Q: A tryptophan sits among lysines and small polar residues in a site on a helix-turn-helix domain-containing protein from Xanthocytophaga. The binder is an antibody Fv.

Target: MDELLTYDQVAELLKVKKTTVKNWASLGKIPKTGIRGRFSRKAIEAWIEMQHVPSAIEIMKENLRNFKRK

Starting design: VH: EVKLVESGGGLVQPGGSLKLSCATSGFTFSDNVMYWVRQNSEKRLEWVAFIRPDGSQKFYADIVKGRFTISRDNAKNTLYLQMSRLKSEDTAMYYCTRINYPVDDDDDDDVLENDWGQGTLVTVSA VL: DIQMTQTTSSLSASLGDRVTISCRASQDIDDDLNWYQQKPDGTVKLLIFYADNLASGVPSRFSGSGSGTDYSLTISNLEQEDIATYFCQQHDVDYSTFGGGTKLEIL

Here is the predicted structure of the unmutated complex.
Amino acid sequence: MDELLTYDQVAELLKVKKTTVKNWASLGKIPKTGIRGRFSRKAIEAWIEMQHVPSAIEIMKENLRNFKRK
Amino acid sequence: EVKLVESGGGLVQPGGSLKLSCATSGFTFSDNVMYWVRQNSEKRLEWVAFIRPDGSQKFYADIVKGRFTISRDNAKNTLYLQMSRLKSEDTAMYYCTRINYPVDDDDDDDVLENDWGQGTLVTVSA
Amino acid sequence: DIQMTQTTSSLSASLGDRVTISCRASQDIDDDLNWYQQKPDGTVKLLIFYADNLASGVPSRFSGSGSGTDYSLTISNLEQEDIATYFCQQHDVDYSTFGGGTKLEIL
């Protein structure tokens, strides 16, 4: 198993609020481990790359727009 | 206006069955996690079951697992609880509740909304 | 399973007072804690979610605090409509439990 991340660490990786990550977990939209409040870094990164969660795709697109060089 | 209206409660003998319904309006039902919560005569609140917005996952309290089934019909904006093999301990007011978990990532996405119905009474008595 | 304990079952206070209601979890719940108000007529309303976030439409005299296993609800400037029973709830993604409730009466 790779690195396990907390809610705070996932929020920083995805550039979203901690409560957003908690909301996604509560809706079943983000991969979780069997350990309360712990996430696999590799699973999160794979989930984003596979583009199988539409809300994650929208959030990644918005975060990319916010980081564009002008 | 948000409305959650429970129905289907009543008096039933031990070992019997009931199906509860919760008719909803005033919000996008298919965006909400839906819950059944009960309150007994001692005023204790107990979570009974919840179901994710698309119905893909269902979760039950241990004390009802195998006897109760939560379900939803998103086309009819209705939540259900099928109760079987009822016991006297199941006597309670059953509330339908909803939670709106925002998923937008704008700056004010912290708001979480919750509403409860008025309840429907289930009495299990010999 | 996670047990939620509200050791004070009943509390009396005066109008304008500041009261604090405590809730303890049997293990770390990482701020996954809600507070609910149940009025005498049976109506239930969410006050606080994720330990310290004020729910929509709730007066700012309500606030939540705590972390780990110990959480509190504070009501400042107590008003007549605050006569109610207050429940804490832990809510995990697939499991939930409530505290036993704290009944607030106003002298």

How should I read what follows?

A: Every structure and binding outcome here is computed, not measured. Numbering runs sequentially along each chain. Residues marked heavy or light are the antibody's, and all others are the target's. Each design is compared with the parent sequence, the best one so far.

Q: What happens with heavy V33I, R52N and P102N together? Heavy V33 in CDR-H1 grazes S26 and L27, heavy R52 in CDR-H2 lies against L27 and G28, and heavy P102 in CDR-H3 brushes N23.

A: Predicted affinity is lower, and no reliable pose emerges. Asparagine may be too short to cover L27 and G28, but any of the three edits could be responsible.

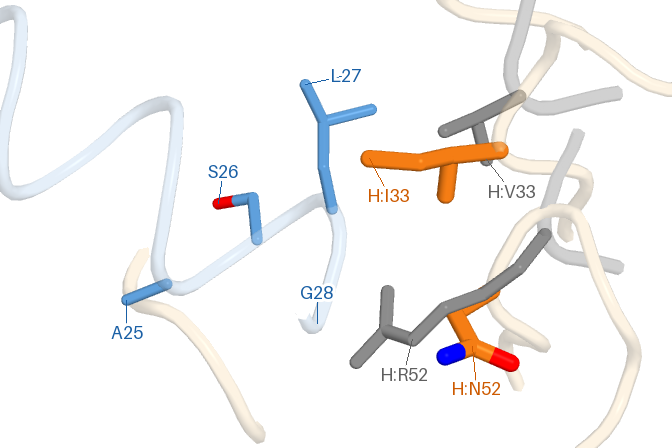
Heavy R52N and V33I near target A25, S26, L27 and G28, with old side chains gray, new ones orange and target residues blue. Here and below, any dashes link polar atoms that lie close in one sampled model; some don't hold up in repeat predictions, and the text doesn't count them.

Q: How about heavy R52D and P53N with light V93E? Heavy R52 covers L27 and G28, heavy P53 also meets L27, and light V93 in CDR-L3 rests on A25 and K32.

A: This design has lower predicted affinity and an uncertain placement. All three edits put short or acidic polar groups where the parent sequence packs against the target, which plausibly costs more than any attraction to K32 repays.

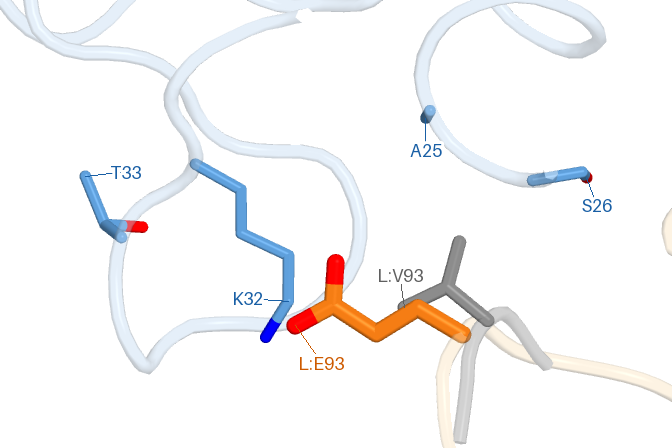
Light V93E, laid onto the earlier pose, near target A25, S26, K32 and T33.

Q: Heavy Y101 in CDR-H3 leans on N23. What does heavy Y101L do?

A: It lowers predicted affinity, leaving no dependable pose. Leucine is hydrophobic but lacks tyrosine's flat ring and hydroxyl, which may suit the amide of N23 better.

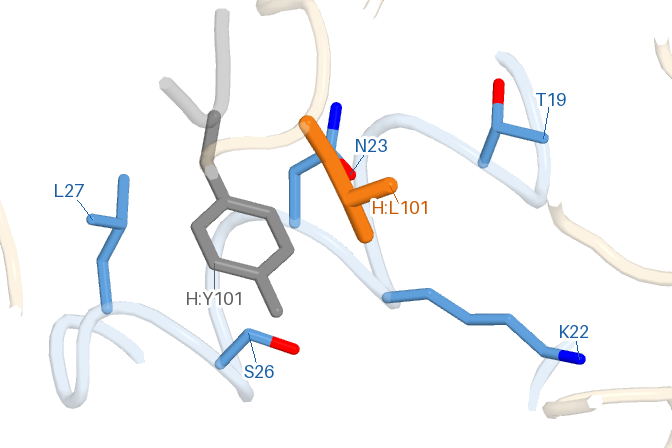
Heavy Y101L, laid onto the earlier pose, near target T19, K22, N23, S26 and L27.

Q: And heavy Y101T, at the same contact with N23?

A: Predicted affinity is again lower, with the pose unresolved. Threonine offers a hydroxyl on a much shorter side chain. Together with leucine, it suggests that the ring's size and shape matter here.

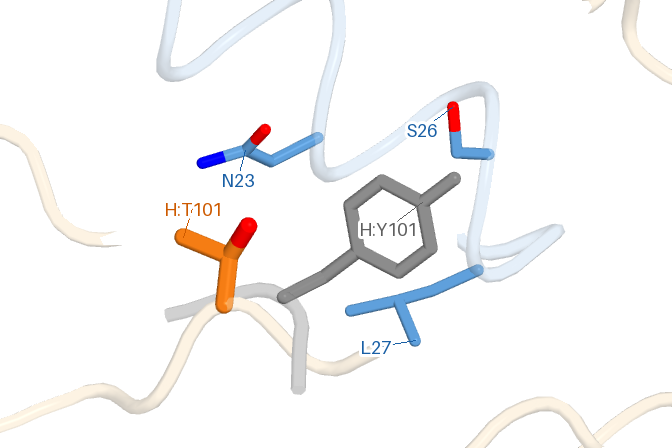
Heavy Y101T, laid onto the earlier pose, near target N23, S26 and L27.

Q: What about heavy V33Y, where valine only skims S26 and L27?

A: Predicted affinity is about the same, so the parent sequence stays. The tyrosine just reaches S26. Elsewhere, the heavy V103 backbone gains a hydrogen bond to W24, the site's tryptophan, and heavy D105 meets V16 and bonds to the K17 backbone. These additions bring no clear benefit, and the position seems to have room to spare.

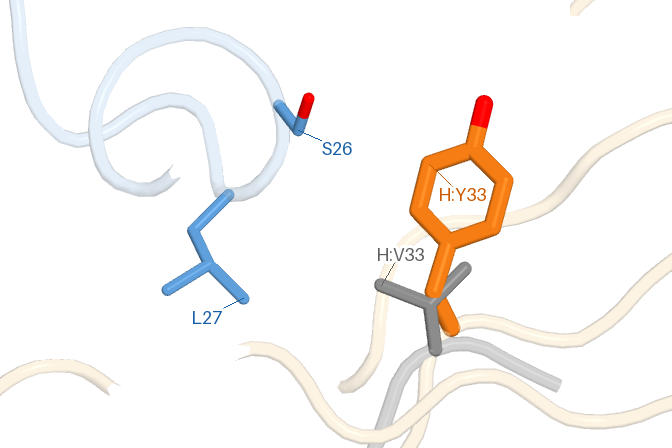
Heavy V33Y near target S26 and L27.

Q: Light D30 in CDR-L1 forms a salt bridge with K18. How does light D30R fare?

A: The predicted affinity comes out lower, and the antibody has no settled placement. Arginine removes the bridge and brings positive charge toward a surface rich in lysine and arginine, so repulsion is a likely cause.

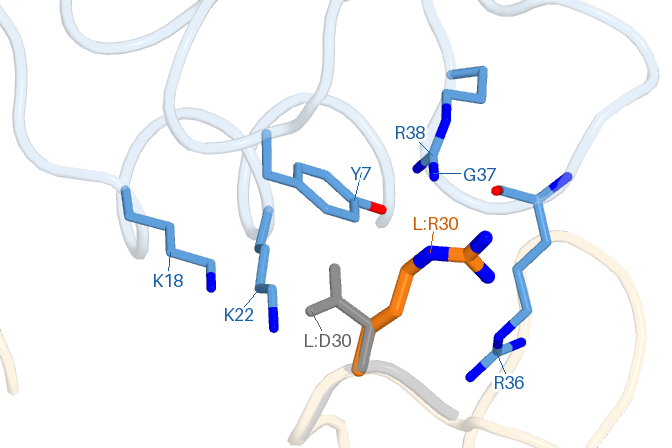
Light D30R, laid onto the earlier pose, near target Y7, K18, K22, R36, G37 and R38.

Q: Take heavy R52E with light I29F and D94E. Heavy R52 lies on L27 and G28, light I29 packs against R36 and bonds to it through its backbone, and light D94 grazes K32.

A: Together they give lower predicted affinity and no trustworthy pose. The charge reversal at heavy 52 or a bulky ring crowding R36 could explain it, but their effects cannot be separated.

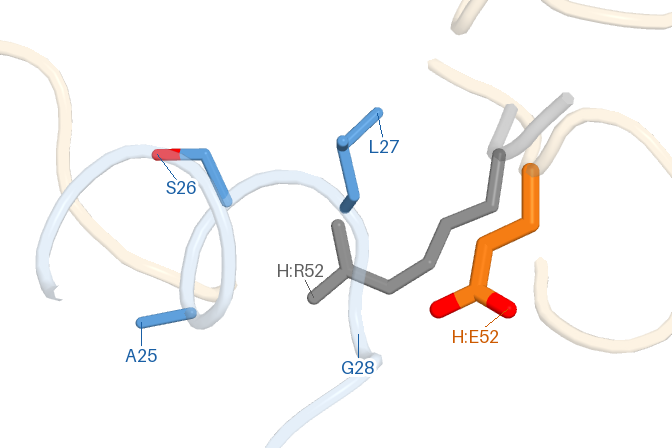
Heavy R52E, laid onto the earlier pose, near target A25, S26, L27 and G28.

Q: What of heavy Y101I with light D28V and D30I? The old residues respectively rest on N23, brush R36 and pair with K18.

A: Predicted affinity is lower, without a pose firm enough to read. Replacing the heavy Y101 ring is unfavorable by itself in the earlier designs, so this says little about either light edit.

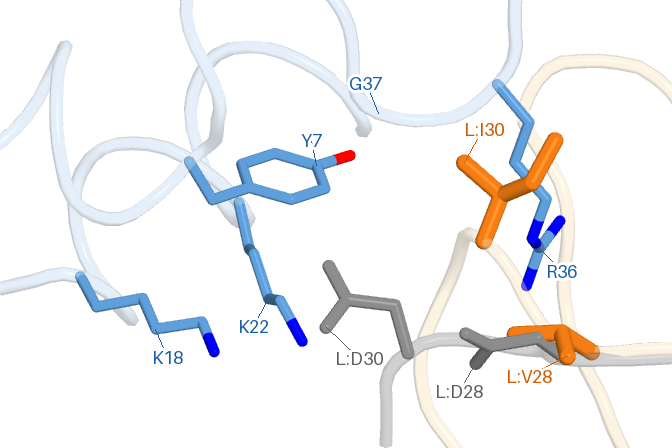
Light D30I and D28V, laid onto the earlier pose, near target Y7, K18, K22, R36 and G37.

Q: Light V93 sits against A25 and K32. What does light V93P do?

A: Predicted affinity is higher, and this becomes the parent sequence. Proline packs against K22, A25 and S26, although the light I29 backbone loses its hydrogen bond to R36. The compact ring probably fits this helix surface well, and it may also steady CDR-L3.

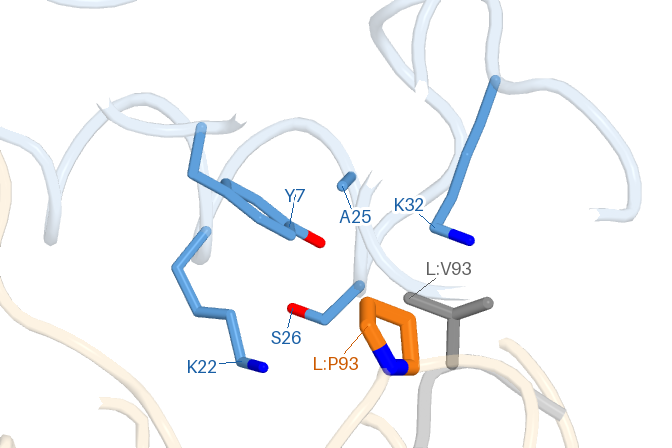
Light V93P near target Y7, K22, A25, S26 and K32.

Q: How about light D30A, Q90L and H91G? Light D30 pairs with K18 but is also near the like-charged D8. Light Q90 hydrogen-bonds to R36, and the light H91 backbone bonds to K22.

A: The combination has lower predicted affinity. Alanine hardly reaches K18, leucine lies against R36 without the hydrogen bond, and glycine only grazes K22. Light D92 also loses a salt bridge with K32. Heavy R52 gains contact with L27 and heavy P102 a backbone bond with T20, but these apparently cannot offset the lost polar contacts.

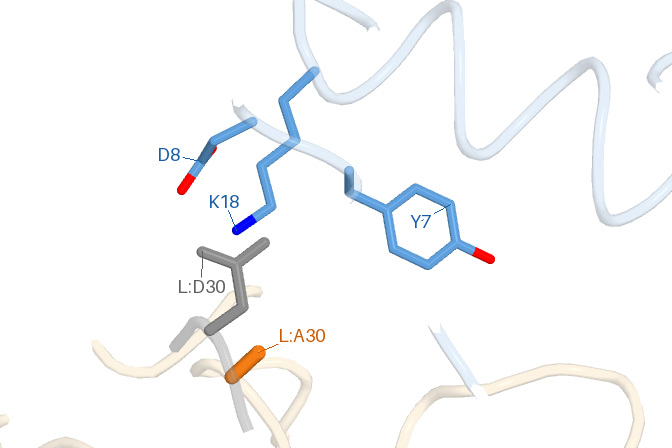
Light D30A near target Y7, D8 and K18.

Q: In the parent sequence, heavy R52 rests on G28. What happens with heavy R52P?

A: Predicted affinity is far lower, and no credible pose remains. Proline lacks arginine's reach and restricts the backbone, so it may both remove the contact and distort CDR-H2.

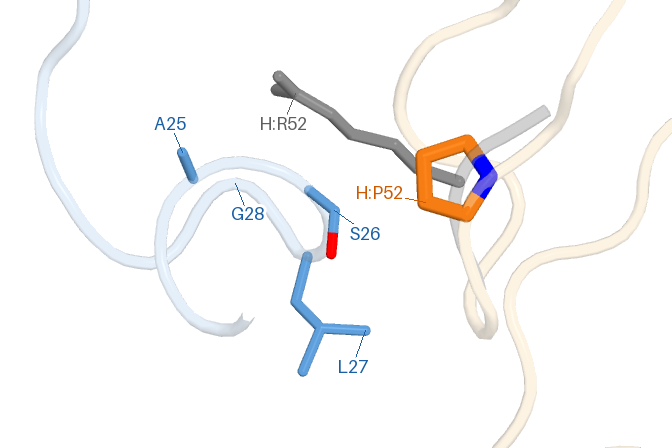
Heavy R52P, laid onto the earlier pose, near target A25, S26, L27 and G28.

Q: And light D30L, replacing the aspartate that pairs with K18 and lies near D8?

A: Higher predicted affinity makes this the new parent sequence. The pose shifts, with leucine packing against Y7 and R36 and its backbone bonding to K22. Heavy R52 adds a bond to the S26 backbone and contact with L27. Heavy Y101 trades K22 for S26, and both it and heavy N100 lose hydrogen bonds to N23.

The K18 bridge therefore looks dispensable. Leucine probably benefits from covering the Y7 ring and the R36 stalk while removing the charge near D8. Alanine would cover less, and arginine would add a positive charge beside R36.

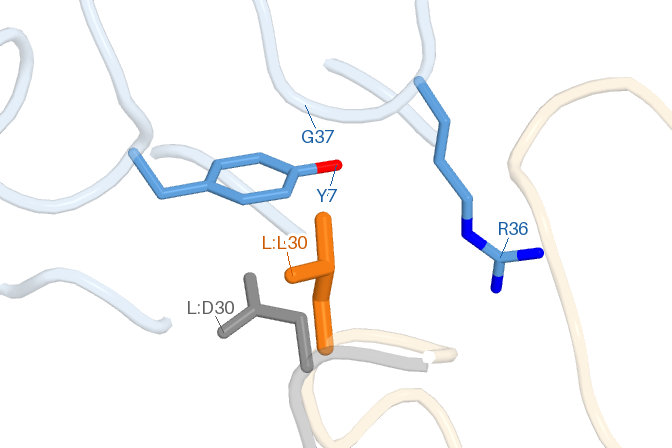
Light D30L, with the old binder laid onto the new pose, near target Y7, R36 and G37.

Q: What about heavy R52K, V103Q and D104Y? Heavy R52 bonds to the S26 backbone, covers L27 and G28, and sits near the like-charged K32. The heavy V103 backbone bonds to W24, and heavy D104 grazes T20.

A: Predicted affinity is essentially unchanged, and the edits are not kept. Lysine preserves the S26 bond and packs on S26 and G28, suggesting that another long basic side chain can serve. Glutamine keeps the backbone bond to W24, and tyrosine still only grazes T20. Heavy Q57 gains a bond to the G28 backbone, while heavy D106 and D108 lose their links to K17 and light Y50 its bond to the N23 backbone.

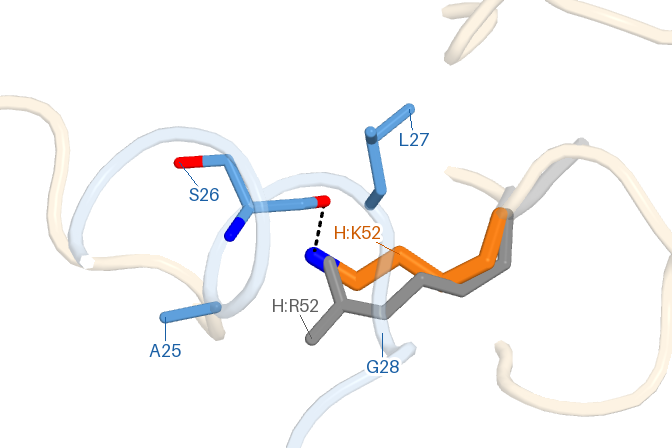
Heavy R52K near target A25, S26, L27 and G28.

Q: What does heavy D104Y do alone, given the aspartate's faint contact with T20?

A: It leaves predicted affinity about level, so the parent sequence stands. The ring finds no more than that faint contact. Heavy D105 takes over the K17 salt bridge from heavy D106, while heavy D108 loses its bond to K17 and heavy D110 its bond to N23. The acidic loop seems to exchange partners with little net effect.

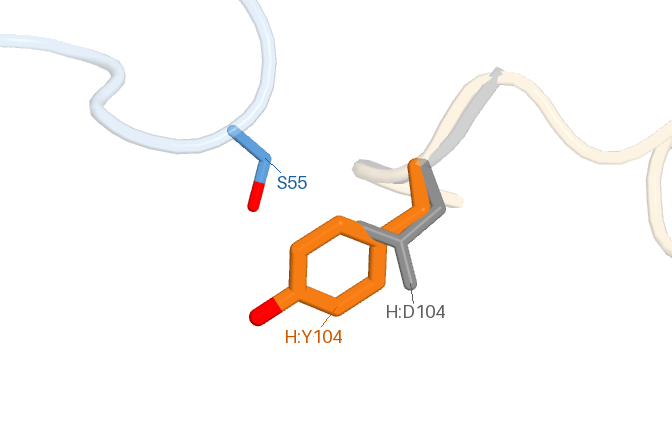
Heavy D104Y near target S55.

Q: How do heavy D104Y and E113Y fare with light D32E? Heavy D104 skims T20, heavy E113 has no steady target contact, and light D32 in CDR-L1 forms salt bridges with K22 and R36.

A: Predicted affinity is higher, and all three edits are kept. Light E32 retains the R36 bridge, packs against Y7 and K22, and hydrogen-bonds to Y7. Heavy Y104 now lies against M60 and N63 and bonds to the I59 backbone, while heavy Y113 has no steady contact. Heavy D106 and D108 again lose K17, and heavy D110 loses N23.

Glutamate's extra reach may help, as may the tyrosine's new seat. Heavy D104Y is neutral alone, so the gain appears to need at least one other edit, though neither is isolated.

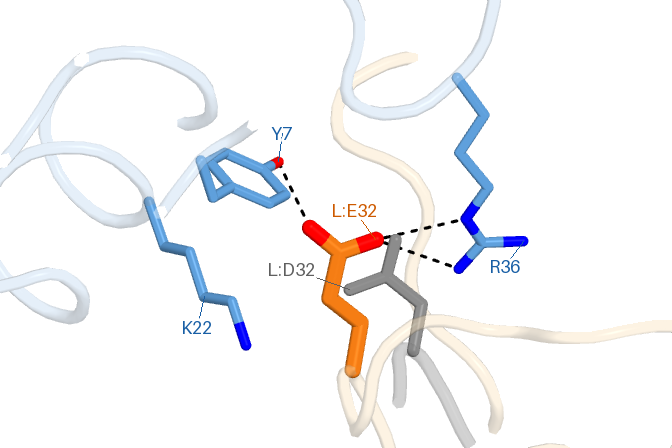
Light D32E near target Y7, K22 and R36.

Q: Which design is best overall?

A: That last one, carrying light V93P, D30L and D32E with heavy D104Y and E113Y. Its predicted affinity is far higher than the starting design's, although the modelled interface is only moderately confident.

Final design: VH: EVKLVESGGGLVQPGGSLKLSCATSGFTFSDNVMYWVRQNSEKRLEWVAFIRPDGSQKFYADIVKGRFTISRDNAKNTLYLQMSRLKSEDTAMYYCTRINYPVYDDDDDDVLYNDWGQGTLVTVSA VL: DIQMTQTTSSLSASLGDRVTISCRASQDILDELNWYQQKPDGTVKLLIFYADNLASGVPSRFSGSGSGTDYSLTISNLEQEDIATYFCQQHDPDYSTFGGGTKLEIL

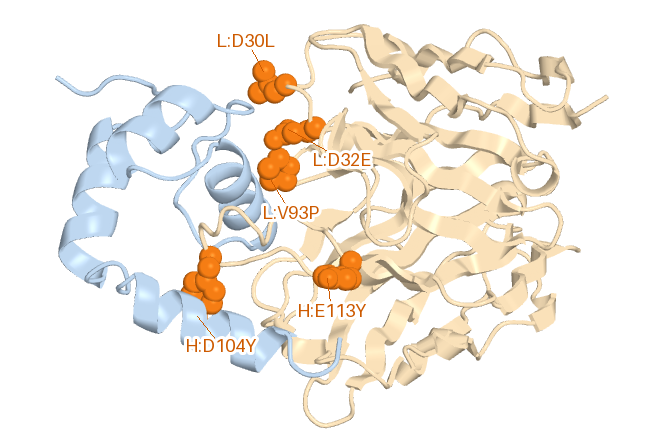
The whole final complex, with the target pale blue, the binder pale orange and side chains that differ from the start as orange spheres.

Q: What does this target want from a binder?

A: The predictions favor acidic partners for its exposed positive charges: light E32 and D92 at R36, light D94 at K32, and heavy D105 and D110 at K17. Light Q90 and the light I29 backbone also hold R36. Beside these, they favor nonpolar packing, with leucine at light 30 against Y7 and R36, and proline at light 93 against A25.

Along the helix from N23 to L27, they favor an aromatic ring at heavy 101, backbone hydrogen bonds from heavy P102 and V103, and a long basic side chain at heavy 52 that bonds to the target's backbone. Tyrosine at heavy 104 reaches M60 and N63, but only alongside other edits.

They disfavor proline at heavy 52, leucine or threonine at heavy 101, and arginine at light 30. Acids at heavy 52 or light 93 also look unpromising, though these appear only in combined edits.